Scientist: The target is a carboxymuconolactone decarboxylase from Deinococci: MSIRKAIWGDNFEAIEQNLGEVDPDLYAYIRDFAYEEVLARPGLDLKTRELLAITSLIALGAPKEIATHLEGALRNGATEQEVRETIIQSALFVGFPNALAAMKTFRALLRKEGRASSRERG

The starting design is an 85-residue minibinder: MRAMLPDDTKEQRKRKIRINGEYSMAFGYFRNLAAHGKLTQEQLAEAEALVAELDRVAGDDPFLQRKRRKYRPYLAALRAALAAQ

Here is the predicted structure of the unmutated complex.
């Protein structure tokens, strides 16, 4: 699957355009730092970085961004169980409301992607 | 350096925002994958296409030329990394 398809969801491009138009210099600094200076670092693979992003976004209460990184974690080899464990673990620090909201988002994602066709249960 | 020039059209501004976001995301991903031995031929081909687009559209724009100077060496490194896998 191309990286463009993985990154650019249906409304993700419109969101990025809006952010870039607010202040193009700040946007460029953020994107250069986030992707080229941090994401590219070899110390953690993409799966691990996606799971860490999920926990951080749960803590911030940023539900729209959480779905993107839930998808990214699965795409980068996280199992459904690993994502579930990550959300459960986050509750130790963020509490149950934010963790439950993230779990609801994850279940909705799995339903839409036809994960019900997966016969395995954890 | 400033991303936008005072005389940029709406279309030029939109293109620069897209190039900045899309290219930084793609090369961040691909460089991480390469560092972990997981870069694919399809992903290298996508990186090739991104640099080819940048070569076509950069012209004399200082922001796009800075991006071009940055991403061309990254592409060379991706080629080398895939060949070594």
């Amino acid at each position: 699957m191309s990286i463009r398809k993985a990154i650019w969801g249906d409304n993700f491009e419109a969101i990025e355009q809006n952010l870039g138009e607010v202040d193009p210099d700040l946007y460029a600094y953020i994107r250069d730092f986030a992707y080229e200076e941090v994401l590219a670092r070899p110390g953690l693979d993409l799966k691990t970085r996606e799971l860490l992003a999920i926990t951080s976004l749960i803590a911030l209460g940023a539900p729209k961004e959480i779905a993107t990184h839930l998808e990214g974690a699965l795409r980068n080899g996280a199992t459904e169980q690993e994502v579930r464990e990550t959300i459960i673990q986050s509750a130790l620090f963020v509490g149950f409301p934010n963790a439950l909201a993230a779990m609801k988002t994850f279940r909705a994602l799995l339903r839409k992607e036809g994960r019900a066709s997966s016969r395995e249960r954890g | 350096m400033r991303a936008m020039l005072p005389d940029d059209t709406k279309e030029q501004r939109k293109r620069k925002i897209r190039i900045n976001g899309e290219y930084s995301m793609a090369f961040g991903y691909f460089r991480n994958l390469a560092a972990h031995g997981k870069l694919t031929q399809e992903q290298l081909a996508e990186a090739e296409a991104l640099v080819a687009e940048l070569d076509r559209v950069a012209g004399d724009d200082p922001f796009l030329q800075r991006k071009r100077r940055k991403y061309r060496p990254y592409l060379a490194a991706l080629r080398a990394a895939l060949a070594a896998q």

Where do they meet?

Colleague: The binder's first helix lies across a mostly helical site, from a hydrophobic patch around target Ile3, Ile7 and Trp8 to a loop around target Pro42. Its third helix faces target Asp32 and Glu36. Every structure and binding outcome here is computed, not measured.

Scientist: If the binder carried isoleucine 17 to methionine and histidine 36 to glutamine, would binding get stronger?

Colleague: No, it is predicted to weaken sharply. Binder Ile17 rests against target Gln17, Gly20, Glu21 and Tyr27, while binder His36 touches target Pro42 and Asp45 and hydrogen-bonds to the proline's backbone. The variant has no reliable pose, and either change could be responsible.

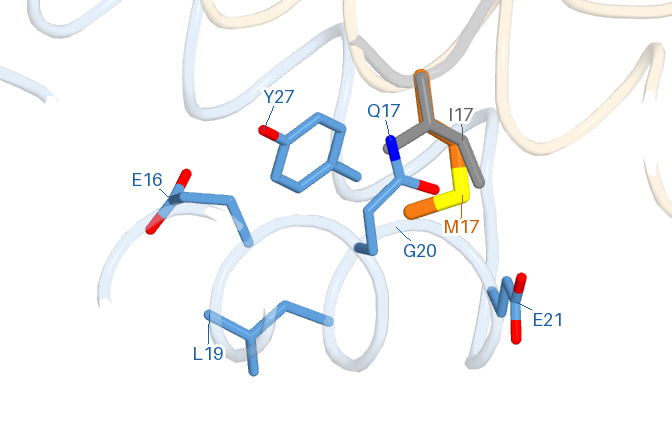
Isoleucine 17 to methionine, overlaid on the earlier pose near target Gln17 and Tyr27, with the old side chain gray, the new one orange and target residues blue. Dashes in these pictures mark polar contacts in a single prediction; the discussion ignores those that don't recur across predictions.

Scientist: I'm tempted to drop arginine 2 to phenylalanine with tyrosine 71 to glutamine. Would I miss a better binder?

Colleague: No, predicted binding declines steeply. Binder Arg2 only grazes target Asp25, whereas binder Tyr71 lies against target Glu36 and hydrogen-bonds to it. The shorter glutamine may not reach, but that is an inference, with two changes and no dependable pose.

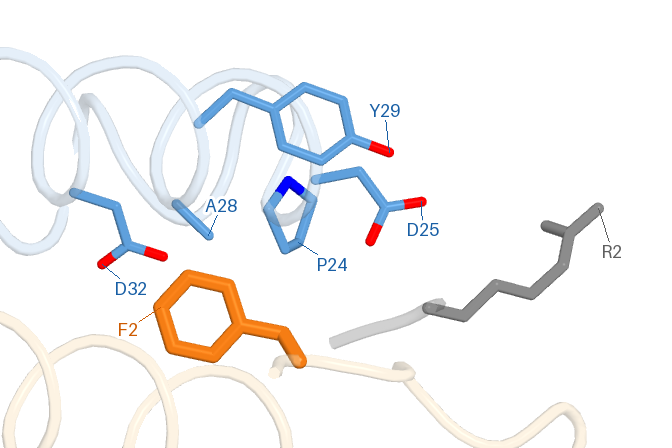
Arginine 2 to phenylalanine, overlaid on the earlier pose near target Pro24 and Asp25.

Scientist: Does arginine 18 to alanine with asparagine 32 to glutamine improve or worsen binding?

Colleague: It worsens predicted binding. Binder Ala18 loses the arginine's light contacts with target Trp8, Glu13 and Gln17. Binder Gln32 keeps the asparagine's hydrogen bonds to the backbone of target Leu39, Arg41 and Leu44, and adds contact with Ala40. The pose shifts, though, and neither change can be singled out.

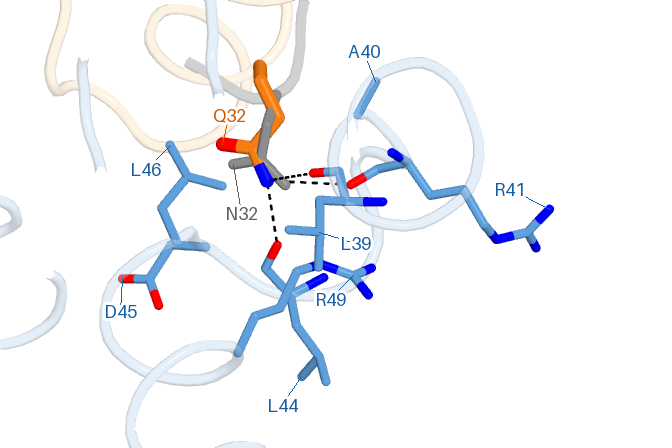
Asparagine 32 to glutamine beside target Leu39, Arg41 and Leu44.

Scientist: Would arginine 2 to tyrosine strengthen binding?

Colleague: No, it is expected to stay about the same. The ring settles against target Asp25, which the arginine only brushes, so this position seems not to need a positive charge. The starting design remains the running best.

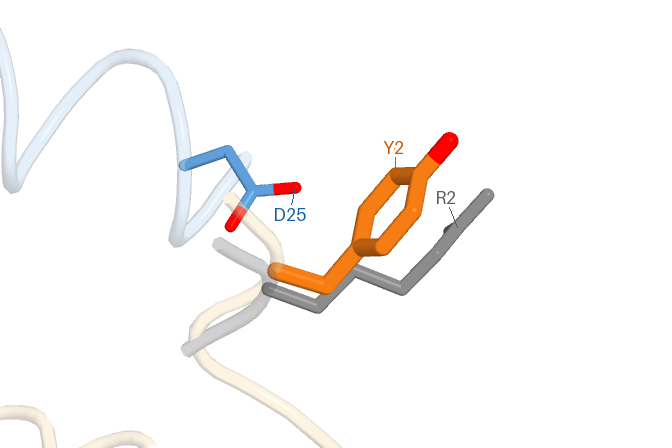
Arginine 2 to tyrosine beside target Asp25.

Scientist: Would I miss anything by dropping arginine 2 to lysine with lysine 38 to arginine?

Colleague: No, predicted binding declines. Both binder residues sit in loops, Arg2 skimming target Asp25 and Lys38 skimming target Asp45. Both changes keep the charge, yet the pose becomes uncertain. The contacts don't explain it.

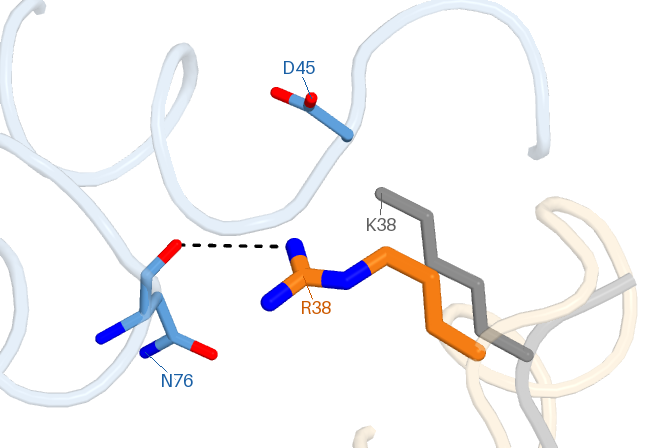
Lysine 38 to arginine near target Asp45 and Asn76.

Scientist: Is glutamate 46 to leucine better or worse for binding?

Colleague: Far worse, by prediction. Binder Glu46, on the second helix, touches target Ser2, Ile3 and Arg4 and hydrogen-bonds to the Ile3 backbone. Leucine's side chain cannot make that bond, which may matter in this particular design, but there is no trustworthy pose to check.

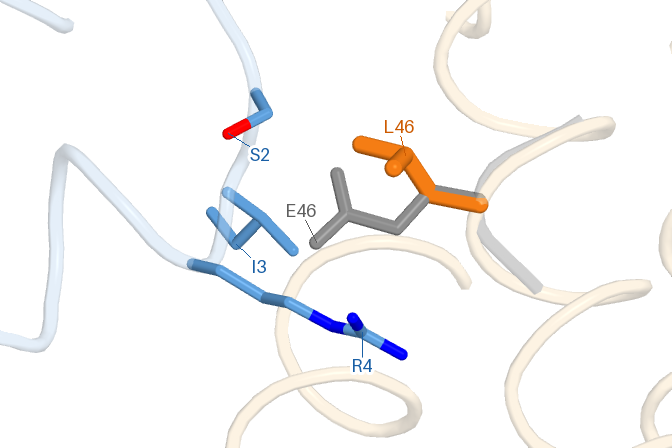
Glutamate 46 to leucine, overlaid on the earlier pose near target Ser2, Ile3 and Arg4.

Scientist: Would binding get stronger with arginine 2 to lysine, serine 24 to alanine, asparagine 32 to glutamine and histidine 36 to glutamine?

Colleague: No, the prediction is much weaker, with no settled pose. Binder Ser24 nestles against target Arg31, Tyr35 and Glu36, and binder Asn32 and His36 both bond to the backbone around the target's loop. Altering them together may disturb that fit, though the causes can't be separated.

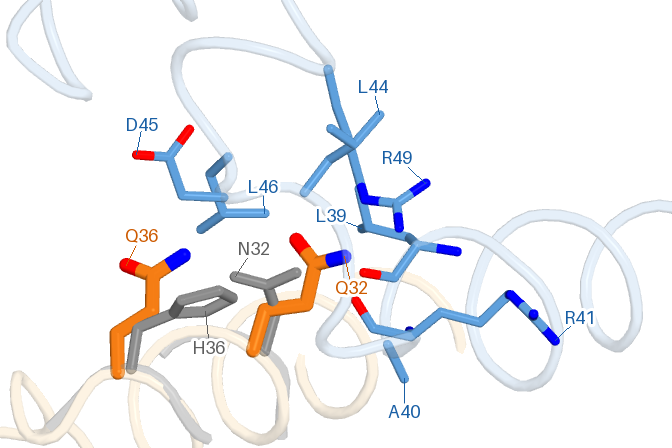
Asparagine 32 to glutamine and histidine 36 to glutamine, overlaid on the earlier pose near target Leu39, Arg41 and Asp45.

Scientist: Suppose I drop glutamate 22 to proline with arginine 66 to asparagine. Do I lose a better binder?

Colleague: No, modelled binding falls sharply, leaving no reliable pose. Binder Glu22 forms a salt bridge with target Arg4 and leans on Trp8, while binder Arg66 makes no lasting contact. Proline removes the charge and tends to break helices, making it the likelier cause.

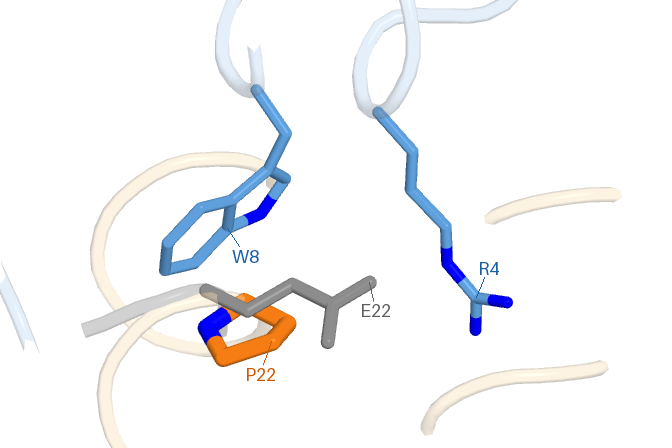
Glutamate 22 to proline, overlaid on the earlier pose near target Arg4 and Trp8.

Scientist: Does arginine 2 to alanine with arginine 18 to glutamine help or hurt?

Colleague: It hurts predicted binding. Binder Ala2 has no steady contact, and Gln18 just grazes target Arg4. Binder Ser24 gains a hydrogen bond to target Glu36, and binder Lys38 a salt bridge with target Asp45. However, binder Ala3 loses its backbone bond to target Asp25, and binder Met4 leaves target Pro24. Those losses may outweigh the gains.

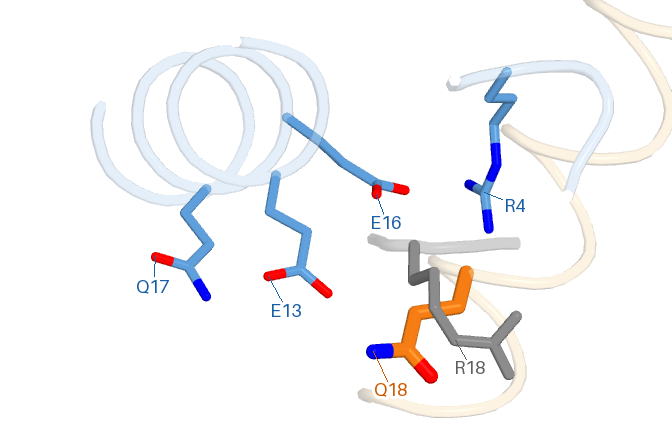
Arginine 18 to glutamine near target Arg4, Glu13 and Gln17.

Scientist: Would phenylalanine 30 to glutamate make binding stronger?

Colleague: No, it is expected to weaken greatly, and the pose becomes uncertain. Binder Phe30 rests on target Ile3. Glutamate probably suits that hydrophobic surface poorly, since burying a charge without a partner is costly.

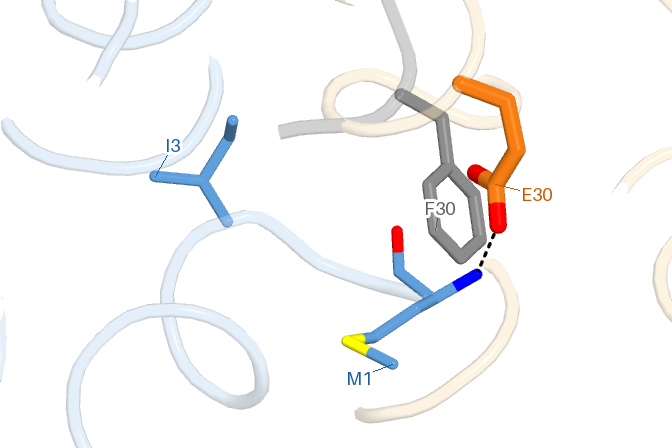
Phenylalanine 30 to glutamate near target Met1 and Ile3.

Scientist: I'm tempted to skip methionine 1 to isoleucine with arginine 18 to asparagine. Would I miss an improvement?

Colleague: No, predicted binding drops steeply, with no dependable pose. Binder Met1 only brushes target Asp25 and Tyr29, and binder Arg18 is also peripheral, so the contacts explain little. Each Arg18 replacement has accompanied a decline, but always alongside another change.

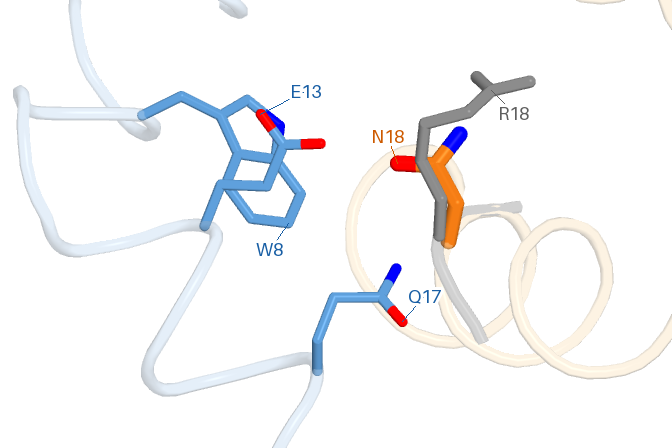
Arginine 18 to asparagine, overlaid on the earlier pose near target Trp8, Glu13 and Gln17.

Scientist: Does alanine 35 to methionine with glutamate 46 to lysine improve or worsen things?

Colleague: It greatly worsens predicted binding, and no clear pose emerges. Binder Ala35 sits against target Pro42, where methionine may be too bulky. Binder Lys46 would bring a positive charge near target Arg4. Either could contribute.

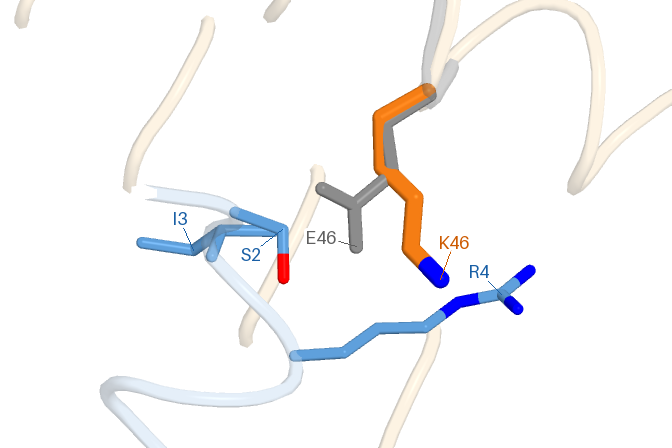
Glutamate 46 to lysine, overlaid on the earlier pose near target Ser2, Ile3 and Arg4.

Scientist: If the binder carried alanine 3 to methionine, would it bind more strongly?

Colleague: Yes, it is predicted to. Binder Met3 keeps the contact with target Pro24 and the backbone bond to Asp25, and also reaches Ala28. That added hydrophobic contact plausibly explains the gain, although binder Ser24 loses touch with target Tyr35. This variant becomes the running best.

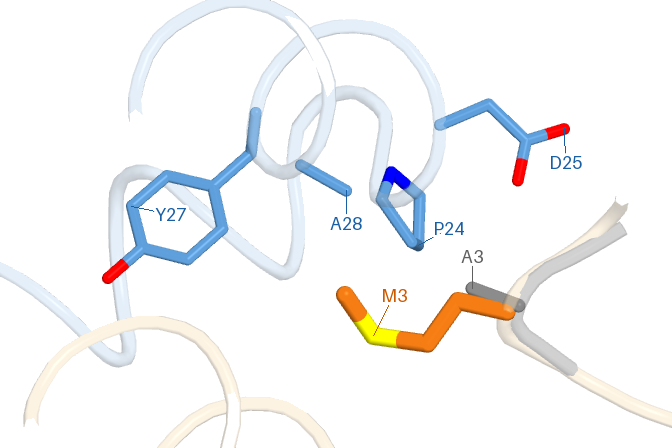
Alanine 3 to methionine beside target Pro24, Asp25 and Ala28.

Scientist: Would dropping isoleucine 17 to methionine with asparagine 32 to arginine cost me a better binder?

Colleague: No, predicted binding falls far below the running best, without a credible pose. Binder Asn32 fits against target Ala40 and Leu46 while bonding to the nearby backbone, and arginine may be too long there. But methionine also replaces binder Ile17 beside target Tyr27, so the cause stays open.

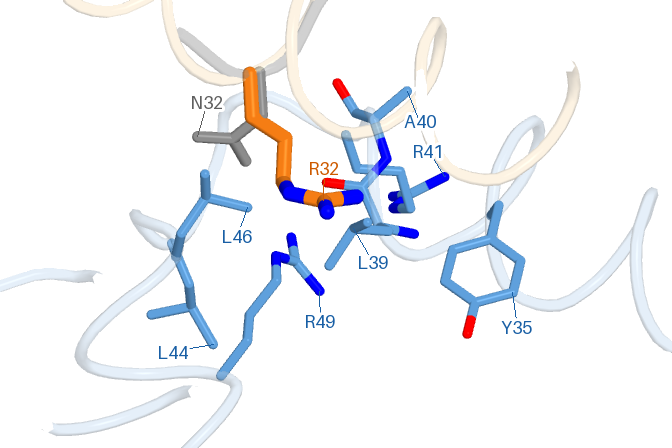
Asparagine 32 to arginine, overlaid on the earlier pose near target Leu39, Arg41 and Leu44.

Scientist: Do isoleucine 17 to methionine, asparagine 20 to tyrosine, glutamate 22 to tyrosine and histidine 36 to arginine together help or hurt?

Colleague: They hurt badly in the prediction, which gives no firm pose. In the running best, binder Asn20 hydrogen-bonds to target Asp32, and binder Glu22 pairs with target Arg4, though it also lies near the like-charged target Glu13. Tyrosine cannot keep that salt bridge, and the larger side chains may crowd the interface.

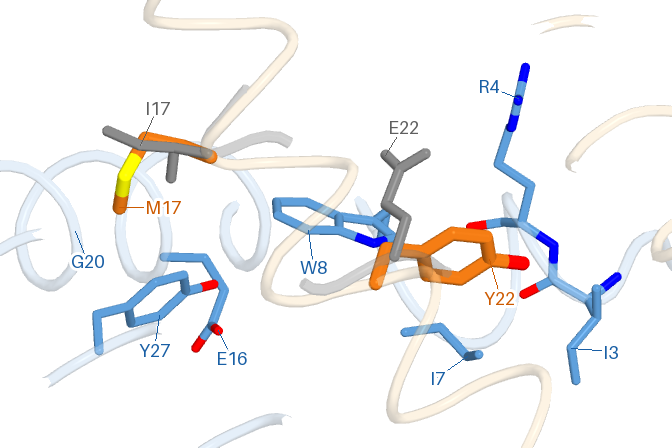
Isoleucine 17 to methionine and glutamate 22 to tyrosine, overlaid on the earlier pose near target Arg4, Trp8 and Tyr27.

Scientist: Would asparagine 20 to threonine with alanine 45 to aspartate strengthen binding?

Colleague: Yes, predicted binding gets stronger, and both changes join the running best. Binder Thr20 gives up the bond to target Asp32 but touches Tyr27 as well as Ala28, perhaps helped by its methyl group. Binder position 45 has no steady target contact before or after, though an indirect effect remains possible.

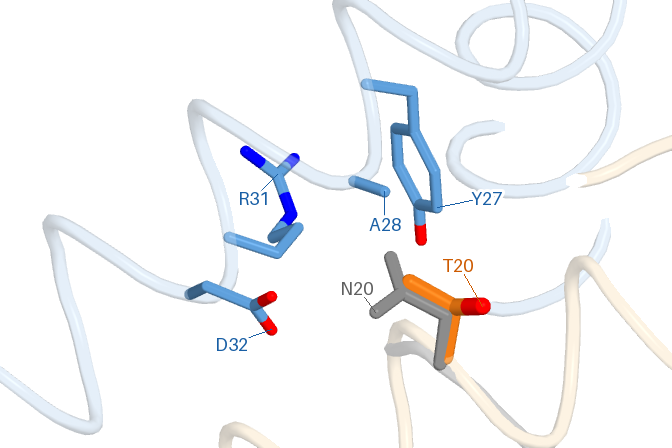
Asparagine 20 to threonine beside target Tyr27, Ala28 and Asp32.

Scientist: I'm tempted to drop the variant with arginine 2 to lysine, aspartate 7 to asparagine, lysine 14 to arginine and glutamate 46 to leucine. Would I miss a better binder?

Colleague: Yes, keep it; it is predicted to bind better, and all four changes carry forward. Binder Lys2 still grazes target Asp25, binder Asn7 has no steady contact, and binder Arg14 keeps the backbone bond to target Gln17. Binder Leu46 covers target Ile3, Arg4 and Trp8, where the glutamate by now only touches Ile3. Binder Gly21 gains a backbone bond to target Tyr27, while binder Glu22 and Phe30 reach target Phe12 and Ile7, respectively.

Leucine alone is strongly unfavorable in the starting design's prediction. It may suit this one because the glutamate's hydrogen bond is already gone, but the other changes could share the credit.

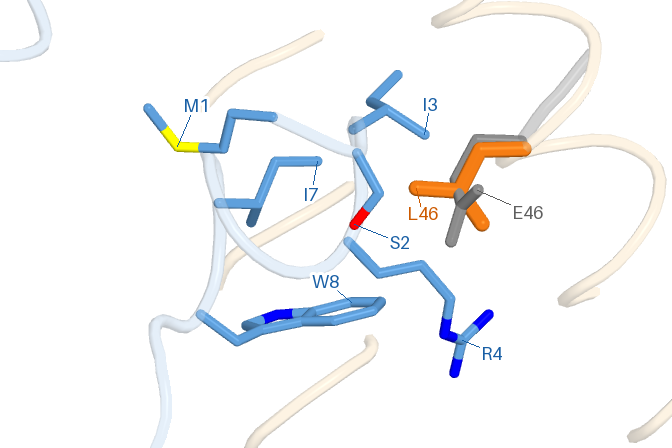
Glutamate 46 to leucine beside target Ile3, Arg4 and Trp8.

Scientist: Which design is best overall?

Colleague: That one, with a confident modelled interface and predicted binding far better than at the start: MKMMLPNDTKEQRRRKIRITGEYSMAFGYFRNLAAHGKLTQEQLDLAEALVAELDRVAGDDPFLQRKRRKYRPYLAALRAALAAQ

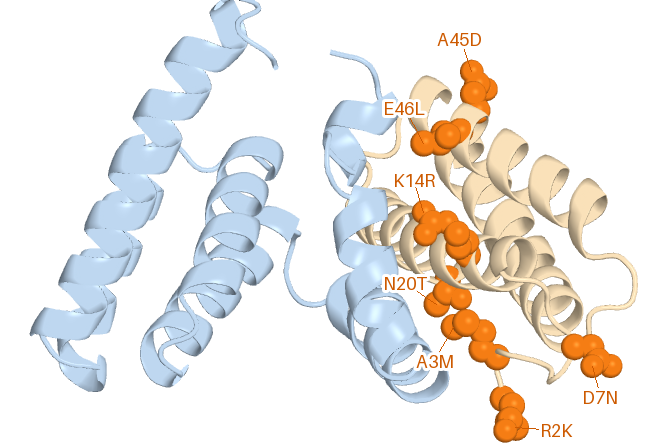
The final complex, with the target pale blue, the binder pale orange and side chains that differ from the start as orange spheres.

Scientist: So what does this target want from a binder?

Colleague: The predictions favor hydrophobic cover for target Ile3, Ile7, Trp8 and Phe12, shared among binder Met25, Phe30 and, in the right context, Leu46. Around target Pro24, Tyr27 and Ala28, they favor binder Met3, Ile17 and compact Thr20. Methionine 3 is the only gain traced to a single change.

The modelled polar anchors are binder Asn32 and His36, bonding to the backbone around the target's loop, and binder Glu22, pairing with target Arg4. Target Asp32 and Glu36 take positive partners, binder Lys67 and Lys70, with binder Tyr71 also bonding to Glu36.

The predictions argue against glutamate at binder position 30. Less certainly, because the changes come in combination, they disfavor proline in the first helix, longer side chains at binder positions 32 and 35, lysine at 46, and replacing binder Ile17, Arg18 or the polar anchors.